# Substitutions in a minibinder against a Paenibacillus DUF3806 domain-containing protein

Target, the DUF3806 domain-containing protein: MEDLEIQETINKYCELAISYAQSFNCNLTFEEPSIHIVEEILNHNWNKLMNADEEEKPTDNQIWSMAVVWGTYVGEVMKKSIGEPCKWIFEDGELLLEINKIKANPIIKAYKRIINGPEDSIVSFYDIGCMKLKEYIRTGSW

Starting minibinder: KKMTKRETAEAIAKIAKEMLKNPKEKSFRVQGLTIKEVAKGLLEFFKLLKKGEDDDDEDVDVDLEE

Modelled complex:
């Protein structure tokens, strides 16, 4: 069961992501196909980082701001797809998905997608993460 | 319909302002960033991505004060 204050914060970060995506004519619907939209947006962020003149490169805070909203959105879609007992927790300055003692950090994955590029695919994180966490719920084995 | 630069910045600022009215959310930090810092970072990155587009004035300022 998730903390009501945490879920309200998650919802607000998701609203930020939704608003930002609309500037690119993209609608984020919390359905699994929308993770591909997030991948493309993160790819645009990565391309800007790689190709910008030094004076126009995003700062670390700007990159983390993107990672927070995109990672939160991805995590919320994961939580909806996995179902109970998957929940958001806040621990040591991080928003995490938790099932029992297993934790996933979609914000860090979004950050890595921006700085490292396609090798840290958010779609792969989502697909593999959901598969493994659902299996863990079914079997109790990690 | 594609949102203009101004409409996007105002939507982001509105959400941030709502969070800033709640003292717990105002001081809440994820990855060391408050919601004000997250909103500012989003808006700044957005300006970098939209630089050179001709449809609107590139420089859009929004007030994040409560």
């Amino acid at each position: 069961m998730e903390d009501l204050e945490i879920q309200e914060t998650i919802n607000k970060y998701c609203e930020l992501a939704i608003s930002y995506a609309q500037s690119f004519n993209c609608n984020l619907t919390f359905e699994e196909p929308s993770i591909h939209i997030v991948e493309e947006i993160l790819n645009h962020n990565w391309n800007k980082l790689m190709n910008a003149d030094e004076e126009e490169k995003p700062t670390d805070n700007q990159i983390w701001s993107m990672a927070v909203v995109w990672g939160t959105y991805v995590g919320e879609v994961m939580k909806k797809s996995i179902g109970e007992p998957c929940k958001w927790i806040f621990e040591d300055g991080e928003l995490l998905l938790e099932i029992n003692k297993i934790k996933a950090n979609p914000i860090i994955k979004a950050y890595k997608r921006i700085i490292n590029g396609p090798e840290d695919s958010i779609v792969s994180f989502y697909d593999i993460g959901c598969m493994k966490l659902k299996e863990y719920i079914r079997t109790g084995s990690w | 319909k594609k949102m203009t630069k101004r409409e996007t910045a105002e939507a982001i600022a509105k959400i941030a302002k709502e969070m800033l009215k709640n003292p717990k959310e105002k001081s809440f930090r994820v990855q060391g960033l408050t919601i004000k810092e997250v909103a500012k970072g989003l808006l700044e990155f957005f300006k970098l991505l939209k630089k050179g587009e001709d449809d609107d004035d590139e420089d859009v300022d929004v007030d994040l004060e409560e």

All structures, and all judgments of whether a change helped or hurt binding, were computed rather than measured.

## Round 1: p.Met3Lys + p.Leu33Glu + p.Leu42Ala

This combination was predicted to be strongly deleterious. In the starting binder, Met3 lay against target Gln22, Leu33 against target Trp64, and Leu42, in helix 3, against target Leu16, Ser65, Met66 and Val69. The variant could not be placed reliably on the target. Charging or shortening several greasy side chains at once probably removed too much nonpolar contact, and the starting design remained the incumbent.

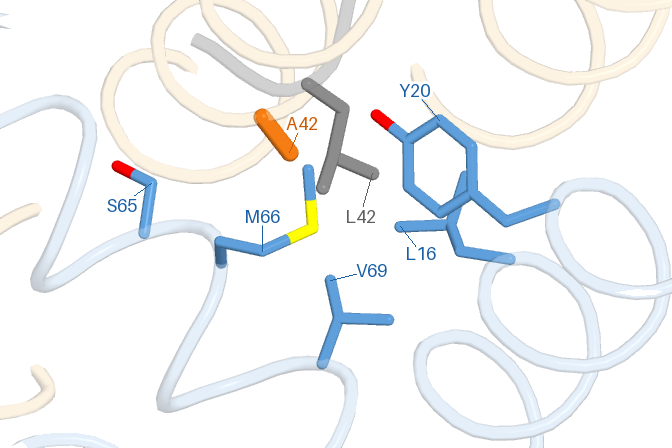
Binder p.Leu42Ala near target Leu16, Met66 and Val69, with the old side chain gray, the new one orange and target residues blue. Here and below, any dashes link polar atoms that lie close in one sampled model; the text follows the consensus of the predictions, so the two can differ.

## Round 2: p.Ala11Asp + p.Lys24Arg + p.Phe45Gln

These substitutions were predicted to be neutral and were not kept. Binder Asp11 gained a hydrogen bond to target Ser19, and Arg24 preserved the salt bridge to target Glu5. Binder Phe45 had reached target Asn45, Lys48, Pro58, Gln62, Ile63 and Met66, whereas glutamine touched only Tyr20 and Met66. Gains and losses may have cancelled.

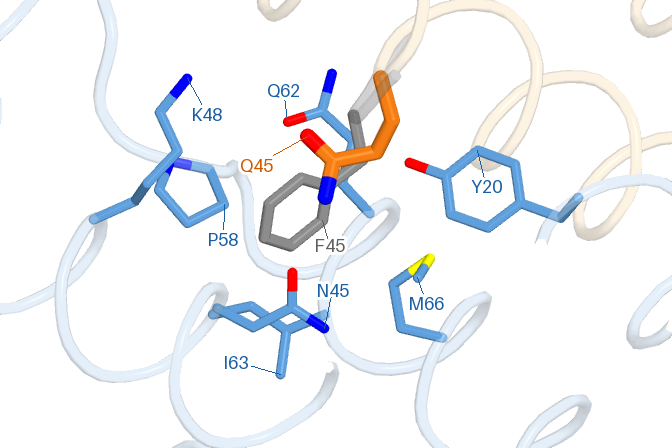
Binder p.Phe45Gln among target Tyr20, Pro58, Ile63 and Met66.

## Round 3: p.Met3Leu + p.Glu25Ile + p.Arg29Lys

The variant was a better predicted binder and became the incumbent. Binder Leu3 stayed against target Gln22 and added a backbone hydrogen bond to it. In binder helix 2, Glu25 had hydrogen-bonded to target Thr9 but sat close to the like charge of target Glu8. Isoleucine packed against Glu8 instead, plausibly relieving repulsion. Binder Lys29, like the arginine before it, only grazed the target. No single substitution could be credited.

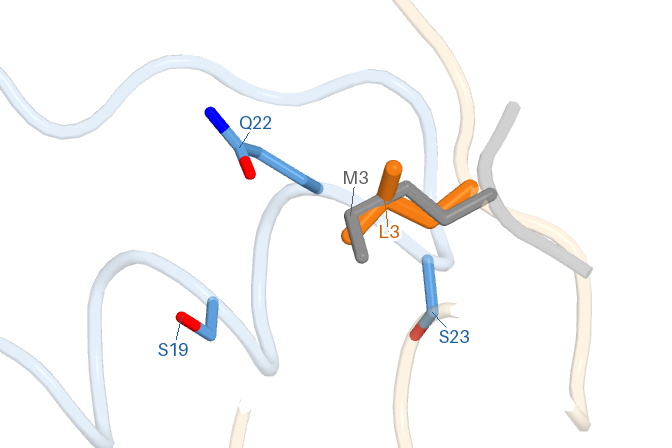
Binder p.Met3Leu beside target Ser19, Gln22 and Ser23.

## Round 4: p.Lys1Arg + p.Ile12Met + p.Leu48Met

Predicted binding was essentially unchanged, so the incumbent stayed. Binder residue 1 remained peripheral, while Met12 in helix 1 kept target Leu16 and also reached Tyr20. Binder Met48 retained target Pro58 but lost leucine's contact with target Glu56 and its backbone hydrogen bond to target Lys48. The flexible methionines seemed to redistribute contact without improving it.

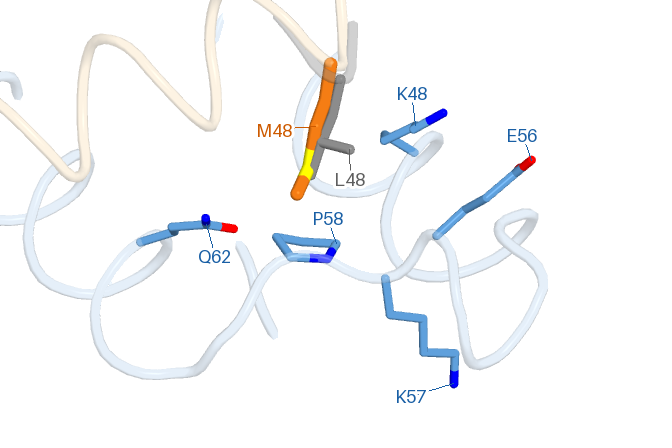
Binder p.Leu48Met near target Lys48, Glu56 and Pro58.

## Round 5: p.Leu3Thr + p.Lys50Gln

This pair was predicted to be neutral and was set aside. Binder Thr3 still touched target Gln22, although the backbone hydrogen bond disappeared, as did the one from binder Lys2 to target Asn25. Binder Lys50 had only brushed target Ser23 and Phe24, and glutamine made no consistent contact. These edge interactions appeared dispensable.

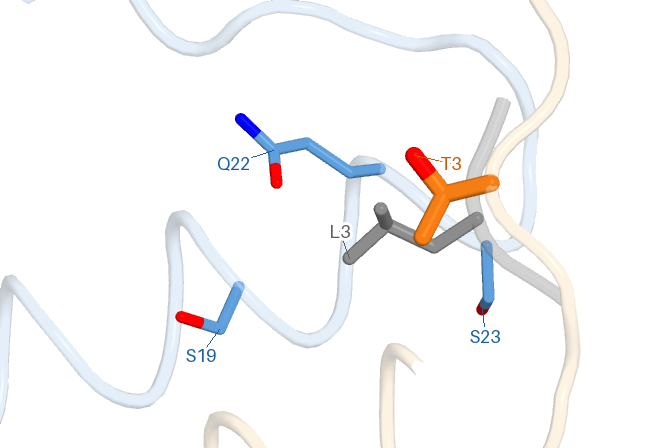
Binder p.Leu3Thr beside target Gln22 and Ser23.

## Round 6: p.Lys2Arg + p.Val30Ile + p.Glu37Tyr

These changes were predicted neither to stabilize nor to destabilize the complex, and the incumbent held. Binder Arg2 kept target Asn25 and hydrogen-bonded to the backbone of target Ser23. In the binder's central loop, Ile30 extended valine's contact with target Leu95 to Tyr13 and Val68, but binder Val38 lost Val68, suggesting a trade between neighbors. Binder Tyr37 hardly met the target.

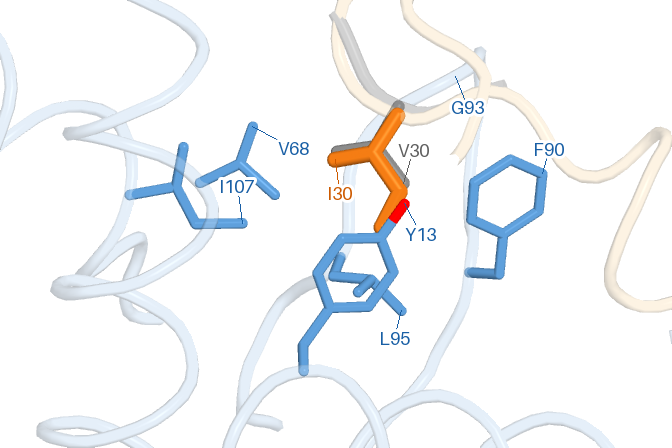
Binder p.Val30Ile among target Tyr13, Val68 and Leu95.

## Round 7: p.Leu3Tyr + p.Glu18Ser + p.Lys51Arg

The predicted effect was neutral, and nothing was carried forward. Binder Tyr3 engaged target Gln22 just as leucine had. Binder Ser18 replaced a salt bridge to target Lys12 with a hydrogen bond, but also removed a negative charge near target Glu15, possibly an even exchange. Binder Arg51 maintained the salt bridge to target Glu56.

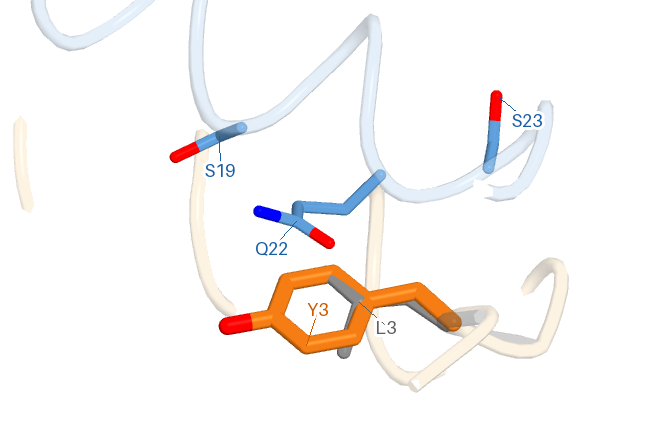
Binder p.Leu3Tyr beside target Gln22 and Ser23.

## Round 8: p.Ile15Ser + p.Val38Met + p.Gly41Ala

Together these were predicted to destabilize the complex and were discarded. Binder Ile15 had rested on target Glu15 and Leu16, which the small, polar serine scarcely reached. In helix 3, binder Met38 kept target Tyr13, Ser65 and Val68 but lost the backbone hydrogen bond to Ser65, while Ala41 pressed against target Gln62. Binder Leu33 also lost target Trp64. Weaker helix 1 packing or crowding under helix 3 could have been responsible.

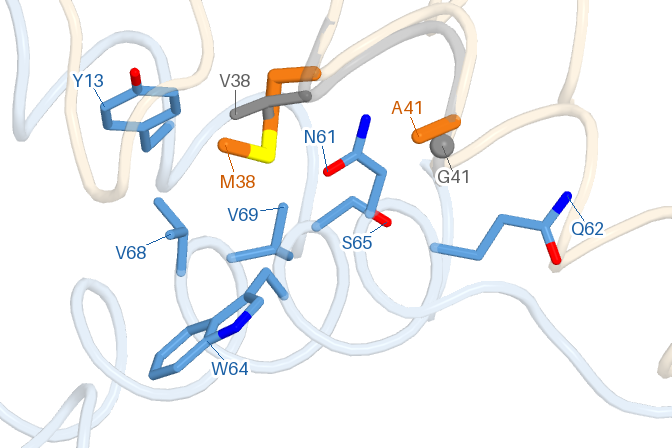
Binder p.Val38Met + p.Gly41Ala facing target Tyr13, Gln62, Ser65 and Val68.

## Round 9: p.Lys2Arg + p.Phe28Met + p.Leu48Trp

This set was predicted to be beneficial and became the incumbent. Binder Arg2 again hydrogen-bonded to the backbone of target Ser23, and Met28 preserved phenylalanine's contacts with target Met1, Thr9, Phe90 and Leu95. Binder Trp48 spread across target Lys48, Leu49 and Pro58 and hydrogen-bonded to the backbone of Glu56. An indole offers both a broad nonpolar face and a hydrogen-bond donor, making it a plausible contributor, though it was not tested alone.

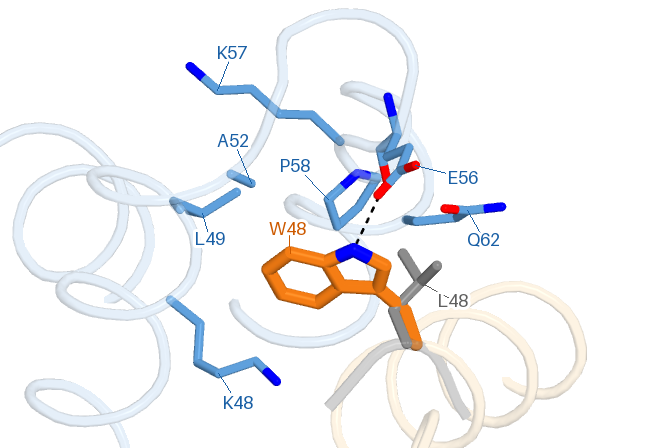
Binder p.Leu48Trp with target Lys48, Leu49, Glu56 and Pro58.

## Round 10: p.Val30Tyr + p.Gly41Thr + p.Phe46Val

The result was a much poorer predicted binder and was rejected. Binder Tyr30 left target Leu95 for Trp64, Val68, Gly93, Glu94 and Ile107, and neighboring binder Gln31 lost its backbone hydrogen bond to Gly93. Binder Thr41 added bulk against target Gln62 and Ser65, while Val46 kept target Tyr20 but lost Ser23. The new contacts may have come at the cost of displacing the loop.

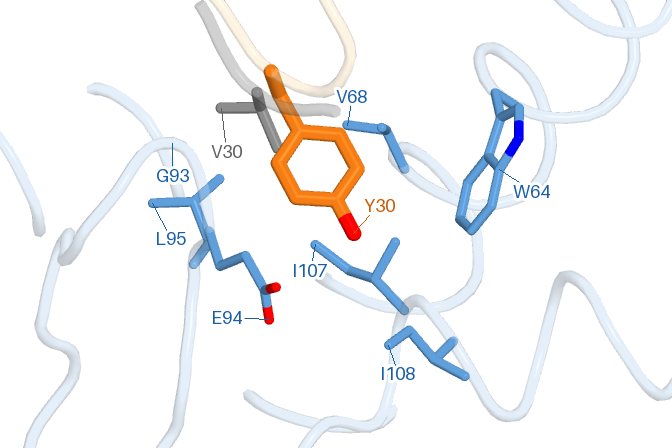
Binder p.Val30Tyr near target Trp64, Val68, Gly93 and Ile107.

## Round 11: p.Ile25Val + p.Val30Tyr + p.Gln31Val

These substitutions were predicted to destabilize the complex severely, leaving the incumbent in place. Binder Val25 lost the packing against target Glu8, while Val31 kept target Trp64 and the backbone bond to Gly93. Binder Tyr30 now lay against target Thr9, Tyr13, Phe90 and Leu95. Its presence in both heavy losses, in different orientations, suggested that the ring fitted poorly, although the contacts alone did not show why.

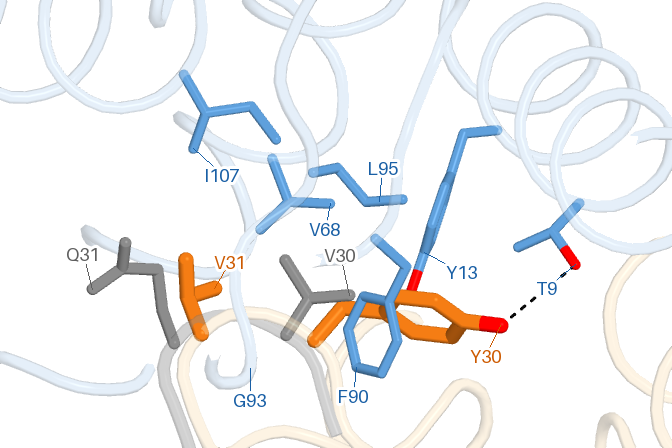
Binder p.Val30Tyr + p.Gln31Val near target Tyr13, Phe90, Gly93 and Leu95.

## Round 12: p.Ile12Lys + p.Leu33Phe + p.Leu49Asp

The combination was predicted to be deleterious and was dropped. Binder Phe33 matched leucine's contacts with target Asn61 and Trp64. Binder Lys12 lay against target Leu16 and Tyr20, and Asp49 exchanged packing on target Lys48 for hydrogen bonds to target Tyr20, His44 and Asn45. Stripping water from these newly charged side chains may have cost more than the bonds repaid.

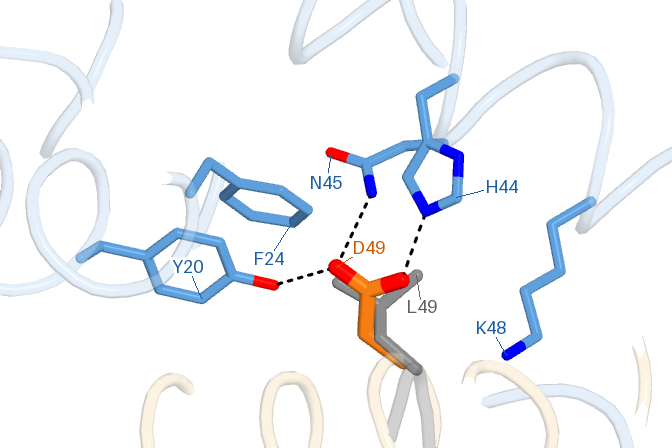
Binder p.Leu49Asp facing target Tyr20, His44 and Asn45.

## Round 13: p.Ala11Ile + p.Ile12Leu + p.Leu49Ile

This variant was a poorer predicted binder and was not retained. Binder Ile11 still only skimmed target Ser19, and Leu12 kept target Leu16. Binder Ile49 added target Phe24, His44 and Asn45 to its contact with Lys48. Binder Ile15 lost target Lys12, hinting at a shift in helix 1, but the contacts did not clearly explain the decline.

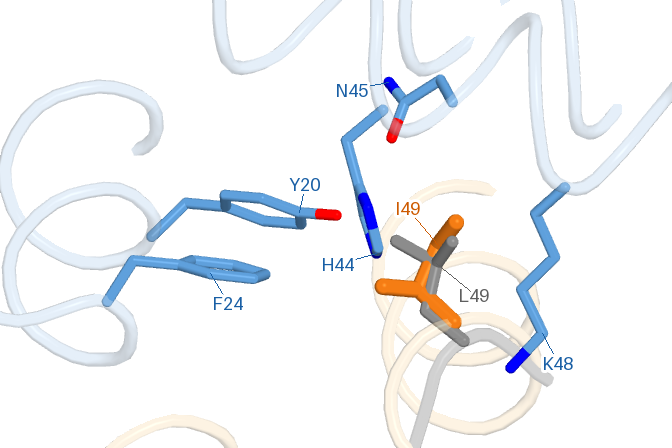
Binder p.Leu49Ile among target Phe24, His44, Asn45 and Lys48.

## Round 14: p.Ile35Val + p.Leu49Val

The pair was predicted to stabilize the complex and became the incumbent. Both substitutions shortened helix 3 side chains: binder Val35 largely withdrew from target Tyr13, and Val49 moved from target Lys48 to Phe24. Elsewhere, binder Val30 gained target Val68, Glu37 formed a backbone hydrogen bond to target Ser65, and Lys50 settled against target Ser23. Less bulk may have let the helix seat better.

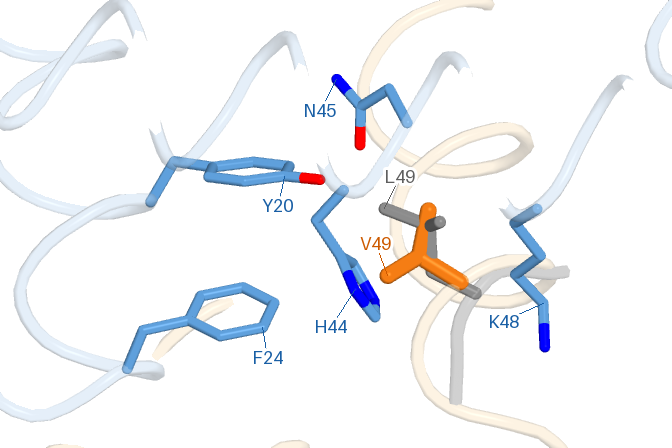
Binder p.Leu49Val near target Phe24 and Lys48.

## Round 15: p.Val38Ile + p.Val49Ala

Predicted binding held steady, and the incumbent remained. Binder Ile38 reproduced valine's contacts with target Tyr13, Ser65 and Val68, including the backbone hydrogen bond. Binder Ala49 gave up target Phe24 and barely reached its surroundings, suggesting that small size mattered more here than that particular contact.

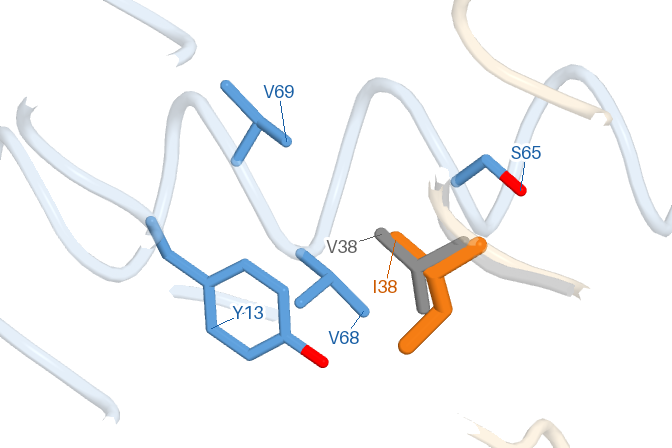
Binder p.Val38Ile against target Tyr13, Ser65 and Val68.

## Round 16: p.Ile12Thr + p.Leu42Val + p.Glu44Leu

These changes were predicted to be neutral and were not adopted. Binder Thr12 kept target Leu16 and hydrogen-bonded to Tyr20. Binder Val42 lost target Leu16 and Val69 but held Tyr20 and Met66 and gained Ser65. Binder Leu44 lay on target Gln62 as glutamate had. The new polar contact may have offset the shallower packing.

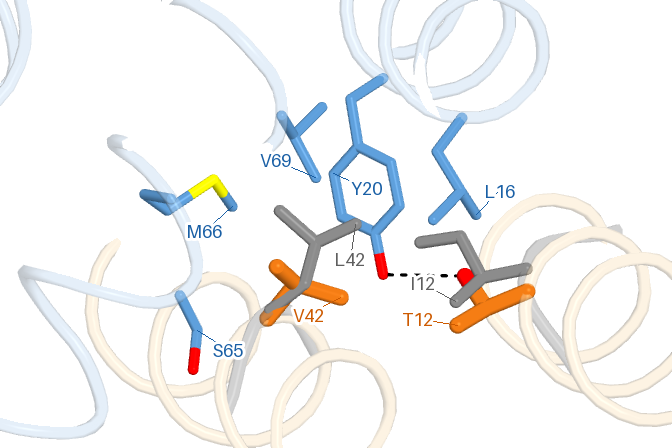
Binder p.Leu42Val + p.Ile12Thr around target Leu16, Tyr20 and Met66.

## Round 17: p.Ala11Gly + p.Ile15Arg + p.Gln31Leu

The predicted effect was deleterious, so the incumbent stood. Binder Leu31 kept target Trp64 and Gly93 and added Glu94. Binder Arg15 hydrogen-bonded to target Ser19 but lost isoleucine's packing on target Lys12 and Leu16, and binder Ile12 also lost Leu16. As with serine at position 15, uncovering this leucine was a likely cost. Binder Gly11, still marginal to the interface, may also have loosened helix 1.

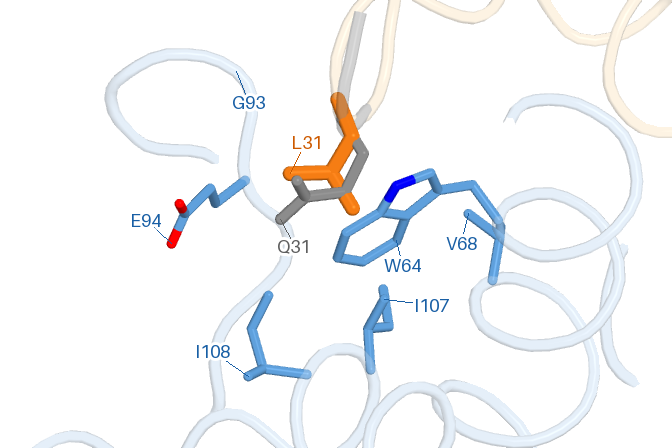
Binder p.Gln31Leu near target Trp64, Gly93 and Glu94.

## Round 18: p.Lys1Thr + p.Gln31Tyr + p.Leu42Gln

The variant was a comparable predicted binder and did not replace the incumbent. Binder Thr1 stayed peripheral. Binder Tyr31 added packing on target Glu94, Ile107 and Ile108, with hydrogen bonds to Glu94 and Asn105. Binder Gln42 kept target Met66 and Val69, lost Tyr20, and traded packing on Leu16 for a hydrogen bond to its backbone. The tyrosine's gains may have balanced the placement of an amide in a greasy site.

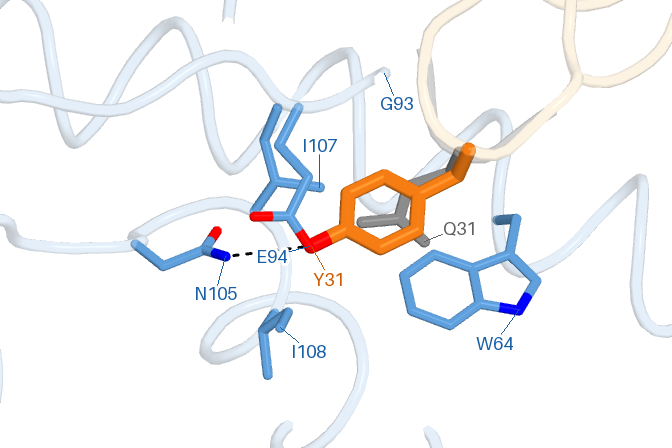
Binder p.Gln31Tyr among target Trp64, Glu94, Asn105, Ile107 and Ile108.

## Round 19: p.Lys1His + p.Met28Leu + p.Gln31Val

This set was predicted to be neutral and was not kept. Binder His1 made little contact, and Leu28 retained target Met1, Thr9 and Phe90 while losing Leu95. Binder Val31 preserved target Trp64 and the backbone bond to Gly93. Its tolerance here suggested that it had not driven the loss in round 11.

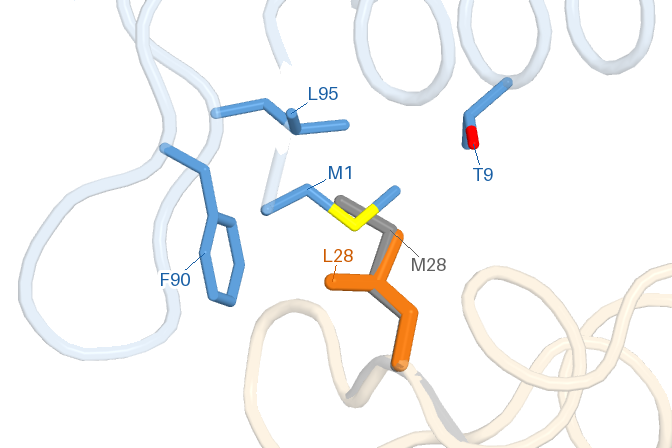
Binder p.Met28Leu beside target Met1, Thr9, Phe90 and Leu95.

## The resulting design

The best design came from round 14 and carried p.Lys2Arg + p.Met3Leu + p.Glu25Ile + p.Phe28Met + p.Arg29Lys + p.Ile35Val + p.Leu48Trp + p.Leu49Val. It was a far better predicted binder than the starting design, with a confidently modelled interface.

Final minibinder: KRLTKRETAEAIAKIAKEMLKNPKIKSMKVQGLTVKEVAKGLLEFFKWVKKGEDDDDEDVDVDLEE

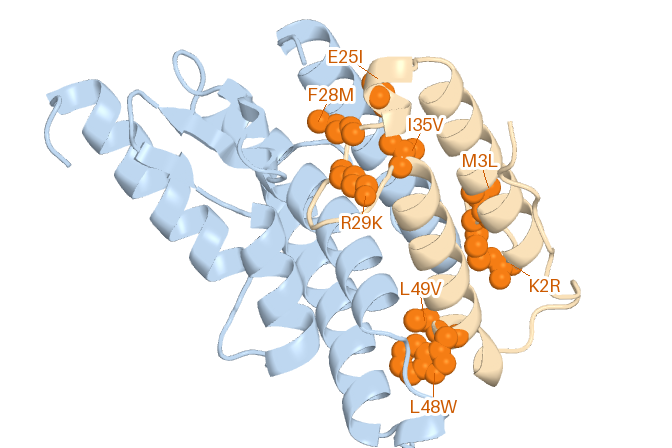
The final complex, with the target pale blue, the binder pale orange and side chains that differ from the start as orange spheres.

## What this target wants from a binder

The predictions favored a largely nonpolar interface, although substitutions were always tested in groups, so individual preferences remained inferences. On binder helix 1, Ile12 and Ile15 covered target Leu16. On helix 3, valine or isoleucine at 38 met target Tyr13 and Val68, Leu42 and Phe45 met target Met66, and Phe46 met target Tyr20. Positions 42 and 45 accepted glutamine without predicted gain. The favored designs placed tryptophan at binder position 48, against target Pro58, and a small side chain at 49.

Nearer the binder's central loop, the predictions favored isoleucine at 25 beside acidic target Glu8, a positive charge at 24 for target Glu5, a hydrophobic residue at 28 against target Phe90, and valine or isoleucine at 30 against target Leu95. Binder position 31 tolerated varied side chains while its backbone bonded to target Gly93, and positions 1 to 3 were fairly permissive.

The features to avoid, each seen only in poorer predicted binders, were tyrosine at binder position 30, polar replacements for Ile15, added bulk at Gly41, charges at 12, 33 or 49, and alanine at 42. Additional contacts alone did not reliably improve predicted binding.